# Fitting a nanobody to a peptidylprolyl isomerase

This site on a peptidylprolyl isomerase mixes aromatic and aliphatic side chains with charged groups and exposed backbone. A nanobody binding here has to cover the greasy surface without leaving the polar groups cut off from both water and a partner.

The target sequence: MGVEVETISPGDGRTFPKKGQTCVVHYTGMLQNGKKFDSSRDRNKPFRFKTGRQEVIKGFEEGTAQMSLGQRAKLTCTPDVAYGATGHPGVIPPNATLIFDVELLRLE

The starting nanobody: QLQLVESGGGLVQAGGSMRLSCAASGSVSSDVVGWHRQAPGKQRELVAAIKLENIYYDDSVKGRFTISRDNTKNTVYLQMNSLKVEDTAVYYCAREHLLLLAEKYWGQGTQVTVSS

A model of the two together, with the target as the first chain:
């Protein structure tokens, strides 16, 4: 199973990221036990990436592509669309499922 | 481009202490920063890493090395205590963003030599 998207707050329901657009988001990344490992909100600076360019982990890209402008959603990413069996030493364990709370702020 | 510059290496007697610094040209506060080392004839190995409050140490250095970060100076430190001859290596710092797949930056390395 790849990425599951669960709406926290709805977006406009019609404006979705297109390949090559810059997504401007806030996110908080957590392990399944609730431990935060990363957050743009803690940095007080929205995170920007171009969708459709494989710039970010697969689950994050695929999950945000299903969100409409203004939506806040919970993305559940299985290891195969995140960091796999390797993880990221000290931060992401092997075979970890990740939870992202993502808000799609702007498309540029 | 982000640049990383290691400093603080040199010659030290076994049992001694040394602090390495990794100065970044820009903010690394949201990134994983790790210290790696490469001894002659061996593969480069991760020694310690820091991400926000999460810290990792290799078993060979636990209790002897401490990684820390000063975000006001964009600098990551490796305090090395109770040094052993087997700690002799070139020490590199590296930075990568967790979400961004293609960005891993390396410094040029600093030599640490531990004499008996």
């Amino acid at each position: 199973m790849g990425v599951e998207v669960e709406t926290i707050s709805p977006g406009d329901g019609r404006t979705f990221p297109k390949k090559g657009q810059t997504c401007v988001v806030h996110y908080t990344g957590m392990l399944q036990n609730g431990k935060k490992f990363d957050s743009s909100r803690d940095r007080n600076k929205p995170f920007r990436f171009k969708t459709g360019r494989q710039e970010v982990i697969k689950g994050f890209e695929e999950g945000t592509a299903q969100m409409s402008l203004g939506q806040r959603a919970k993305l559940t990413c299985t290891p195969d669309v995140a960091y796999g069996a390797t993880g990221h030493p000290g931060v992401i364990p092997p075979n970890a499922t990740l939870i992202f709370d993502v808000e799609l702020l702007r498309l540029e | 481009q982000l640049q990383l510059v290691e400093s603080g290496g040199g010659l030290v007697q076994a049992g001694g202490s040394m602090r390495l610094s990794c100065a970044a040209s820009g903010s690394v506060s949201s990134d994983v920063v790790g210290w790696h080392r490469q001894a002659p004839g061996k593969q480069r190995e991760l020694v310690a890493a820091i991400k926000l409050e999460n810290i990792y140490y290799d078993d060979s250095v636990k209790g002897r090395f401490t990684i820390s970060r000063d975000n006001t100076k964009n600098t990551v430190y490796l305090q090395m205590n109770s040094l052993k001859v087997e700690d002799t290596a070139v020490y590199y710092c590296a930075r990568e963003h967790l979400l961004l797949l293609a960005e891993k930056y390396w410094g040029q390395g600093t030599q640490v030599t531990v004499s008996s």

All structures and binding effects here are computed, with no measurement behind them. Each round makes substitutions in the template, meaning the best design so far, and is judged against it. Residues are numbered sequentially along each chain, without an antibody numbering scheme.

## Round 1: L98I

Problem: Binder L98, in CDR3, lies against target F37, D38, H88 and V91, and its backbone hydrogen-bonds to Y83. What does isoleucine do?

Solution: The modelled interface improves, and L98I enters the template. I98 keeps those contacts and also packs against target Y83, perhaps because branching nearer the backbone fits this space better.

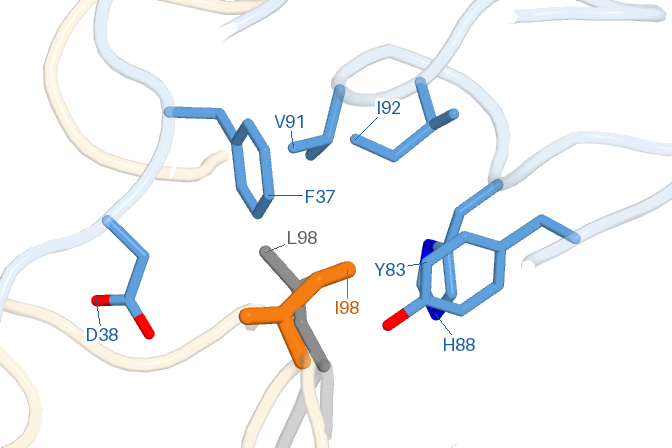
L98I beside target F37, D38, Y83, H88 and V91, with the old side chain gray, the new one orange and target residues blue. Only one of the repeated predictions is pictured each time, with dashes for its possible hydrogen bonds; only those that persist from model to model count as bonds in the text.

## Round 2: E96N

Problem: Binder E96, in CDR3, both touches and hydrogen-bonds to target H88. How does the shorter, neutral asparagine compare?

Solution: It underperforms in silico. The hydrogen bond survives but the packing goes, suggesting that glutamate's reach, and possibly its charge, suits the histidine.

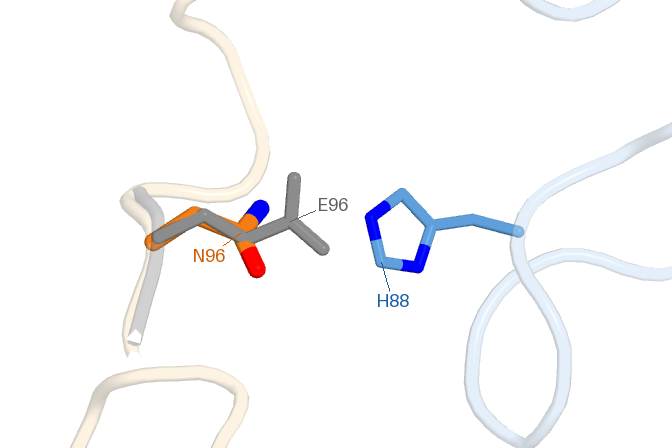
E96N beside target H88.

## Round 3: L100F

Problem: Binder L100, in CDR3, rests on F47 in a target strand. What happens with phenylalanine?

Solution: The predicted effect is negative. The ring keeps target F47 and also reaches E55 and V56, so the contacts alone do not explain the loss.

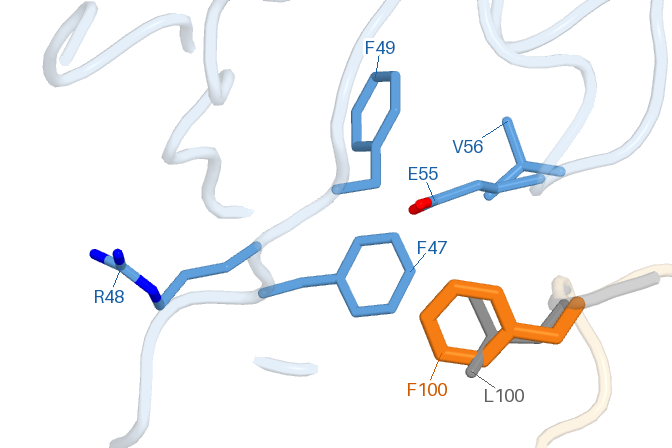
L100F near target F47, E55 and V56.

## Round 4: K51R and L99V

Problem: Binder K51, in CDR2, forms a salt bridge with target D38, hydrogen-bonds to the F37 backbone and touches V91. Binder L99, in CDR3, sits among target Y27, F47, I57, F60 and F100, with a backbone hydrogen bond to I57. How do arginine and valine fare?

Solution: The modelled interface deteriorates sharply, and the nanobody has no reliable placement. Valine may underfill the hydrophobic pocket, or arginine may disturb the polar contacts, but the effects cannot be separated.

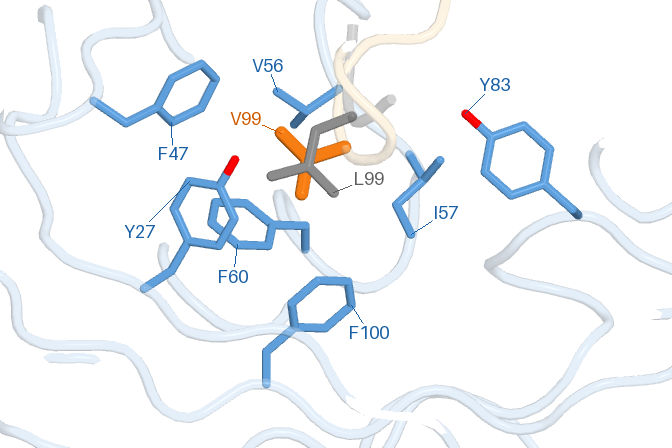
L99V among target Y27, F47, I57, F60 and F100.

## Round 5: Y56S and L99F

Problem: Binder Y56, in CDR2, leans on target P89, while binder L99 occupies the aromatic pocket. What if the first shrinks and the second grows?

Solution: This variant is expected to be a much weaker binder. Its position on the target is uncertain, leaving lost proline packing and a crowded pocket as possible causes.

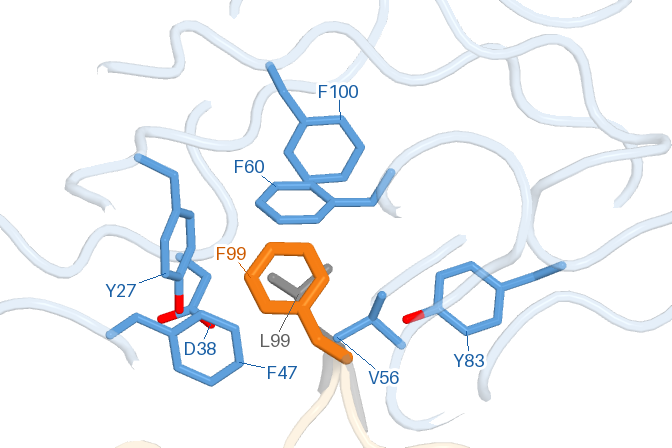
L99F among target Y27, F47, F60, Y83 and F100.

## Round 6: Y56V

Problem: The ring of binder Y56 meets P89 in a target loop. What does valine do as the only change?

Solution: Y56V is predicted to impair binding. No dependable pose emerges, but a short, branched side chain plausibly lacks the broad face that tyrosine offers proline.

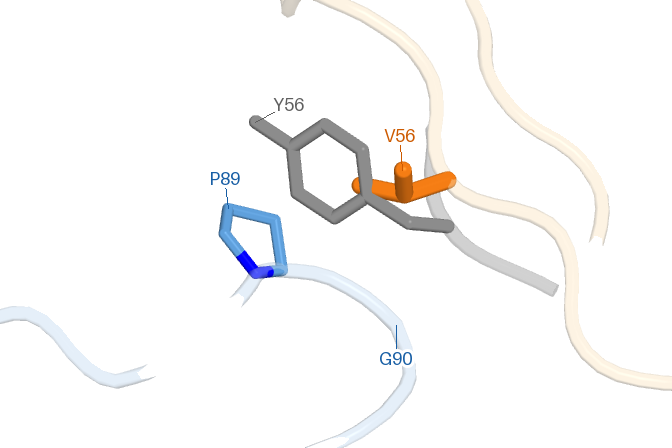
Y56V near target P89 and G90.

## Round 7: Y56A and L101F

Problem: Binder Y56 covers target P89. Binder L101, in CDR3, contacts target E55, V56 and I57 and shares a backbone hydrogen bond with E55. How do alanine and phenylalanine compare?

Solution: The pair underperforms badly in silico, with no trustworthy geometry. Removing a ring at binder position 56 probably contributes, while the effect of adding one at 101 is not isolated.

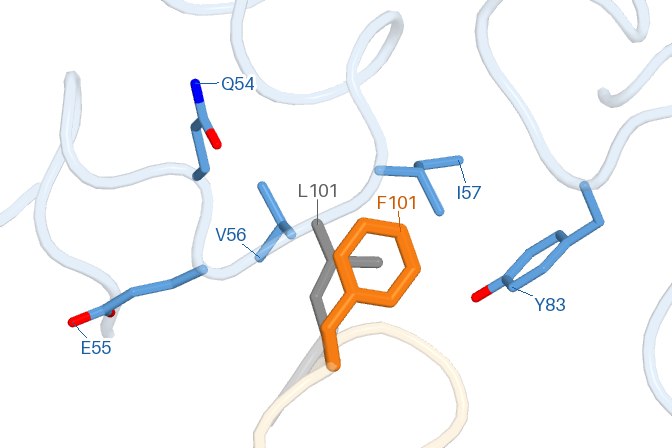
L101F beside target E55, V56 and I57.

## Round 8: A102Y

Problem: Binder A102, in CDR3, only grazes target E55. What comes of a much larger tyrosine?

Solution: The predicted effect is neutral, so the template keeps alanine. Tyrosine merely brushes target Q54, apparently burying too little surface to matter.

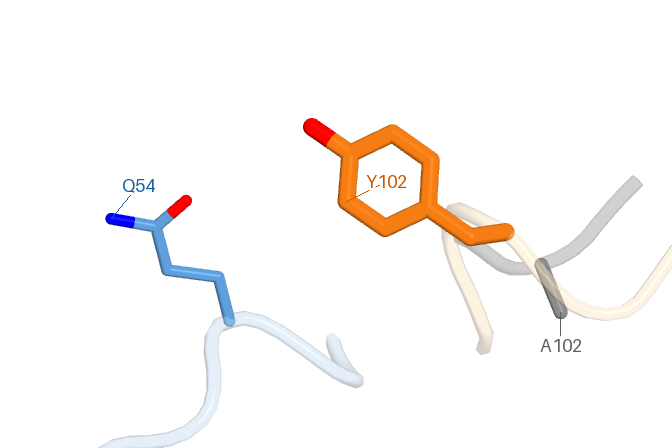
A102Y near target Q54.

## Round 9: Y56F and L99Y

Problem: Binder Y56 touches target P89, and binder L99 nestles against target Y27, F47, I57, F60 and F100. What if the first loses its hydroxyl and the second becomes tyrosine?

Solution: The predicted effect is strongly negative, and the complex cannot be modelled with confidence. A bulky, polar-tipped ring in the greasy pocket is the likelier cause, though neither substitution is tested alone.

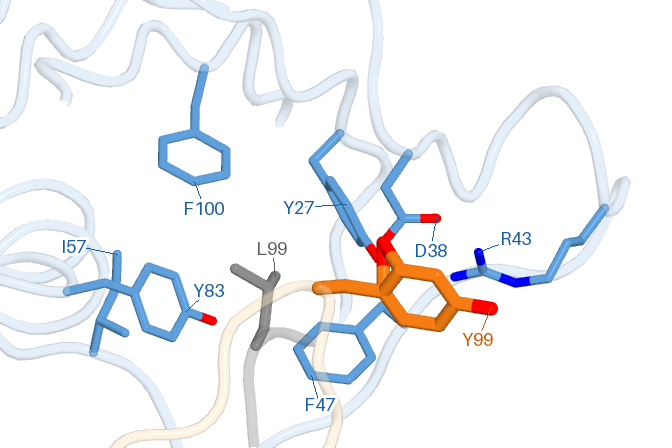
L99Y among target Y27, F47, I57, Y83 and F100.

## Round 10: Y56K

Problem: Binder Y56 presents an aromatic surface to target P89. How does a flexible, positively charged lysine fare?

Solution: Y56K is predicted to impair binding severely. Its contacts are unresolved, but lysine, like valine, removes the ring, and a charge beside nonpolar proline may add to the cost.

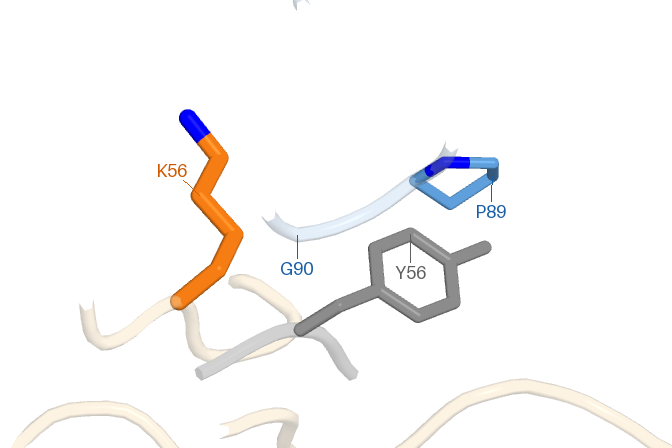
Y56K near target P89 and G90.

## Round 11: S30E

Problem: Binder S30, in CDR1, touches R43 on a target helix. What does a negative charge do here?

Solution: The variant performs about the same in silico and is not carried forward. E30 keeps the contact and adds a salt bridge to target R43, whose benefit may be offset by the cost of shedding water.

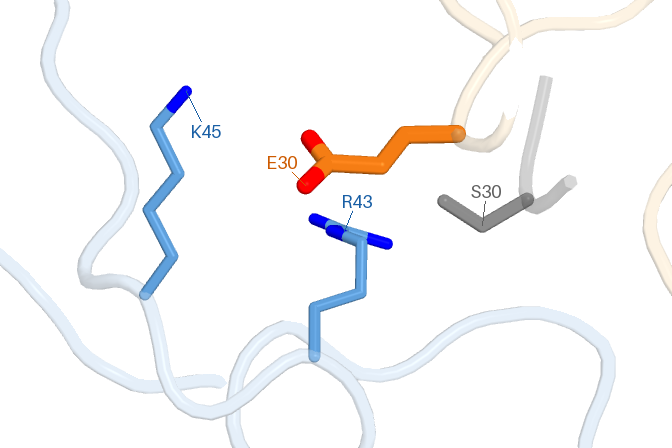
S30E near target R43 and K45.

## Round 12: S30G and L101D

Problem: Binder S30 meets target R43, and binder L101 lies along target E55, V56 and I57. What follows from glycine and aspartate?

Solution: A far weaker binder is expected, with no settled pose. Aspartate would bring a charge close to hydrophobic residues and the acidic target E55, although a more flexible CDR1 could also contribute.

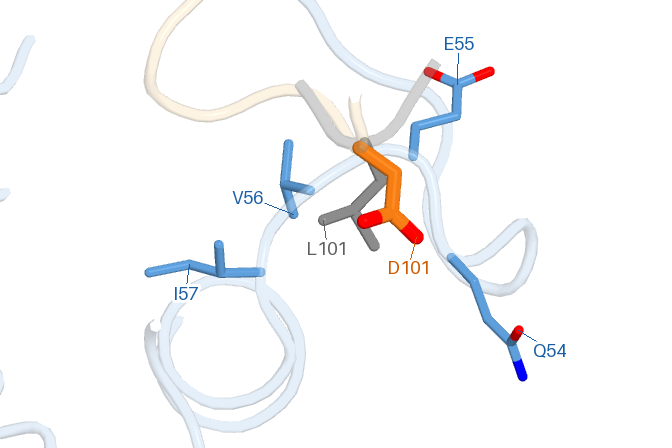
L101D beside target Q54, E55, V56 and I57.

## Round 13: L99F

Problem: Binder L99 is surrounded by target Y27, F47, I57, F60 and F100. What does phenylalanine do on its own?

Solution: The modelled interface deteriorates greatly, leaving no reliable contacts to inspect. Despite its aromatic lining, the pocket seems to suit leucine's shape better than a larger, flat ring. This substitution could be enough to explain round 5.

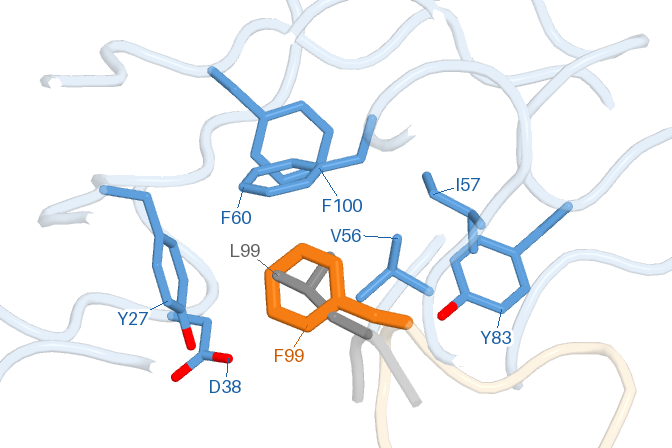
L99F among target Y27, I57, F60, Y83 and F100.

## Round 14: K51H

Problem: Binder K51 pairs with the charge of target D38, bonds to the F37 backbone and touches V91. How does histidine compare?

Solution: Predicted binding is essentially unchanged, and lysine stays. H51 lies against target D38 and V91 without either polar interaction, suggesting that those bonds bring little net benefit.

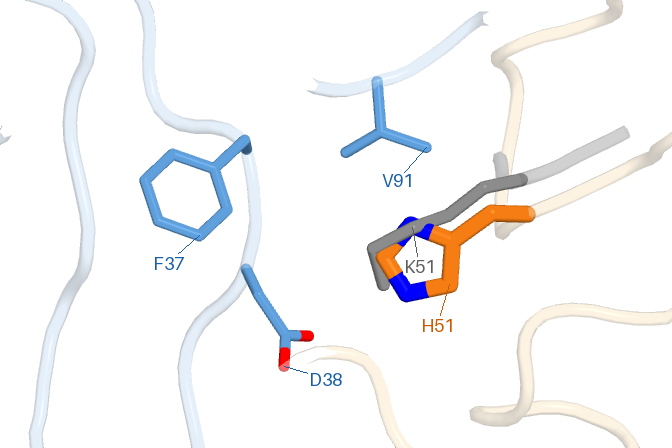
K51H beside target F37, D38 and V91.

## Round 15: I98M and L99F

Problem: Binder I98 contacts target F37, D38, Y83, H88 and V91, next to the pocket holding binder L99. What do methionine and phenylalanine do together?

Solution: They underperform by a wide margin in silico and give no convincing pose. L99F already does that alone, so methionine offers no evident rescue, and its own effect is unknown.

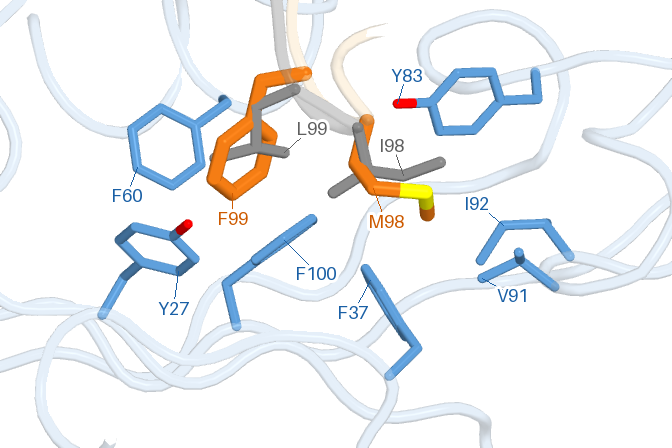
I98M and L99F among target Y27, F37, F60, Y83 and V91.

## Round 16: V32L and H97Y

Problem: Binder V32, in CDR1, touches target H88. Binder H97, in CDR3, hydrogen-bonds to target Y27 and rests on F47. What if both grow?

Solution: The substitutions are predicted to impair binding heavily, and the arrangement of the complex becomes uncertain. Either could crowd the interface, and tyrosine may forfeit histidine's hydrogen bond.

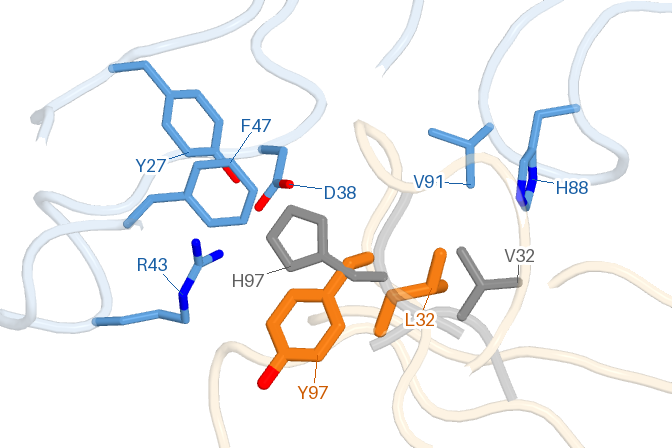
V32L and H97Y near target Y27, F47 and H88.

## Round 17: I98Y

Problem: Binder I98 fits between target F37, D38, Y83, H88 and V91. How does tyrosine fare among these neighbors?

Solution: I98Y is expected to be a much weaker binder and cannot be placed reliably. A space that accepts leucine and isoleucine is probably too tight for a long, rigid phenol.

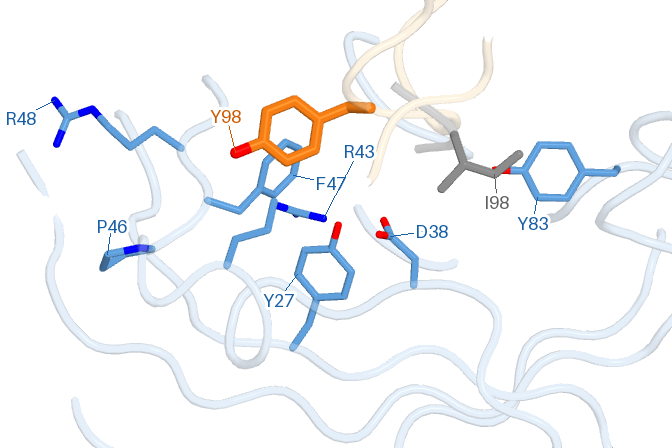
I98Y, laid onto the template's pose, with target Y27, D38, R43, F47 and Y83.

## Round 18: S30Y

Problem: The small binder S30 sits against target R43. What does tyrosine do at this helix?

Solution: The modelled interface improves greatly, and S30Y joins the template. Y30 packs against target D42 and R43, hydrogen-bonds to the D42 backbone, and uses its own backbone to bond to R43. Broader coverage combined with these bonds may supply what glutamate's salt bridge does not.

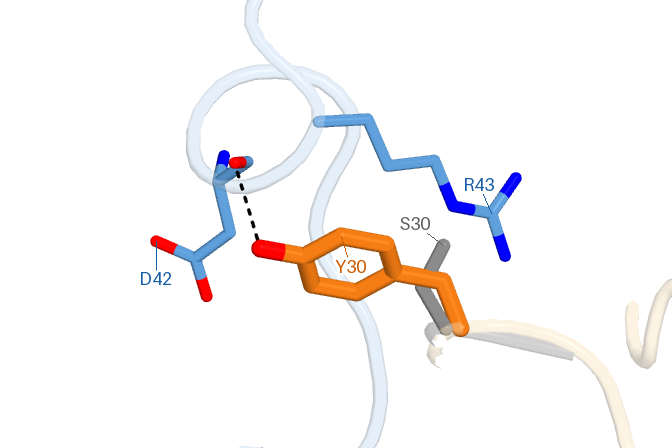
S30Y beside target D42 and R43.

## Round 19: A102T and E103D

Problem: In this template, binder A102 and E103, both in CDR3, make no lasting contact with the target. What do threonine and aspartate change?

Solution: The pair outperforms the template in silico, and both are kept. T102 now touches target E55, while D103 still has no steady partner. Binder L100 also gains contact with target E55, and binder L99 gains target V56 but loses its backbone bond to I57. The loop may be settling differently, though neither substitution can be credited alone.

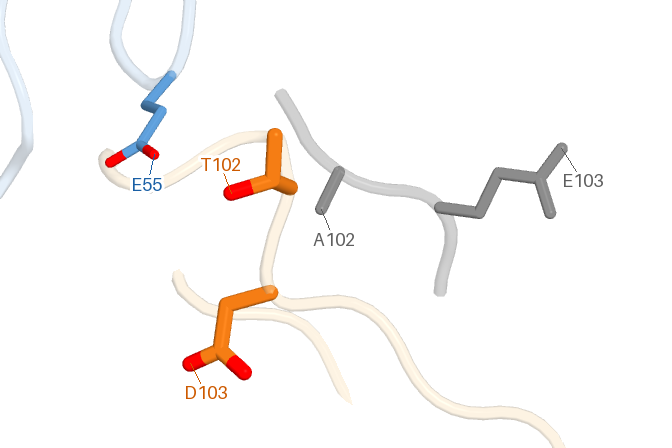
A102T and E103D near target E55.

## The resulting design: S30Y, L98I, A102T and E103D

The variant from round 19 is the best of the series. It far outperforms the starting nanobody in silico, and its interface is predicted with confidence.

Its sequence: QLQLVESGGGLVQAGGSMRLSCAASGSVSYDVVGWHRQAPGKQRELVAAIKLENIYYDDSVKGRFTISRDNTKNTVYLQMNSLKVEDTAVYYCAREHILLLTDKYWGQGTQVTVSS

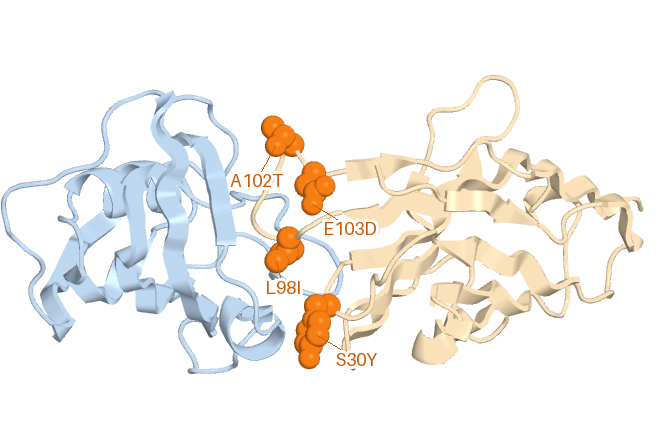
The whole final complex, with the target pale blue, the binder pale orange and the side chains changed by S30Y, L98I, A102T and E103D as orange spheres.

## What this target wants from a binder

The predictions favor an aliphatic core in CDR3: isoleucine at 98 beside target F37 and V91, leucine at 99 in the aromatic pocket, and leucine at 100 against target F47. Binder L101 extends this surface along target E55, V56 and I57, although its replacements are tested only in pairs. Threonine at 102 and aspartate at 103 are favored together.

Outside that core, the models prefer tyrosine at binder position 30, against target D42 and R43, and at 56, against target P89. Glutamate at binder position 96 suits target H88 better than asparagine does. Salt bridges seem less decisive, since adding one at binder position 30 or removing one at 51 leaves predicted binding about level.

The predictions argue against aromatic rings at binder positions 98 to 100, against valine or lysine at 56, and, less certainly, against a charge at 101 or extra bulk at 32 and 97. In the core, they favor a side chain that fits over one that is simply larger.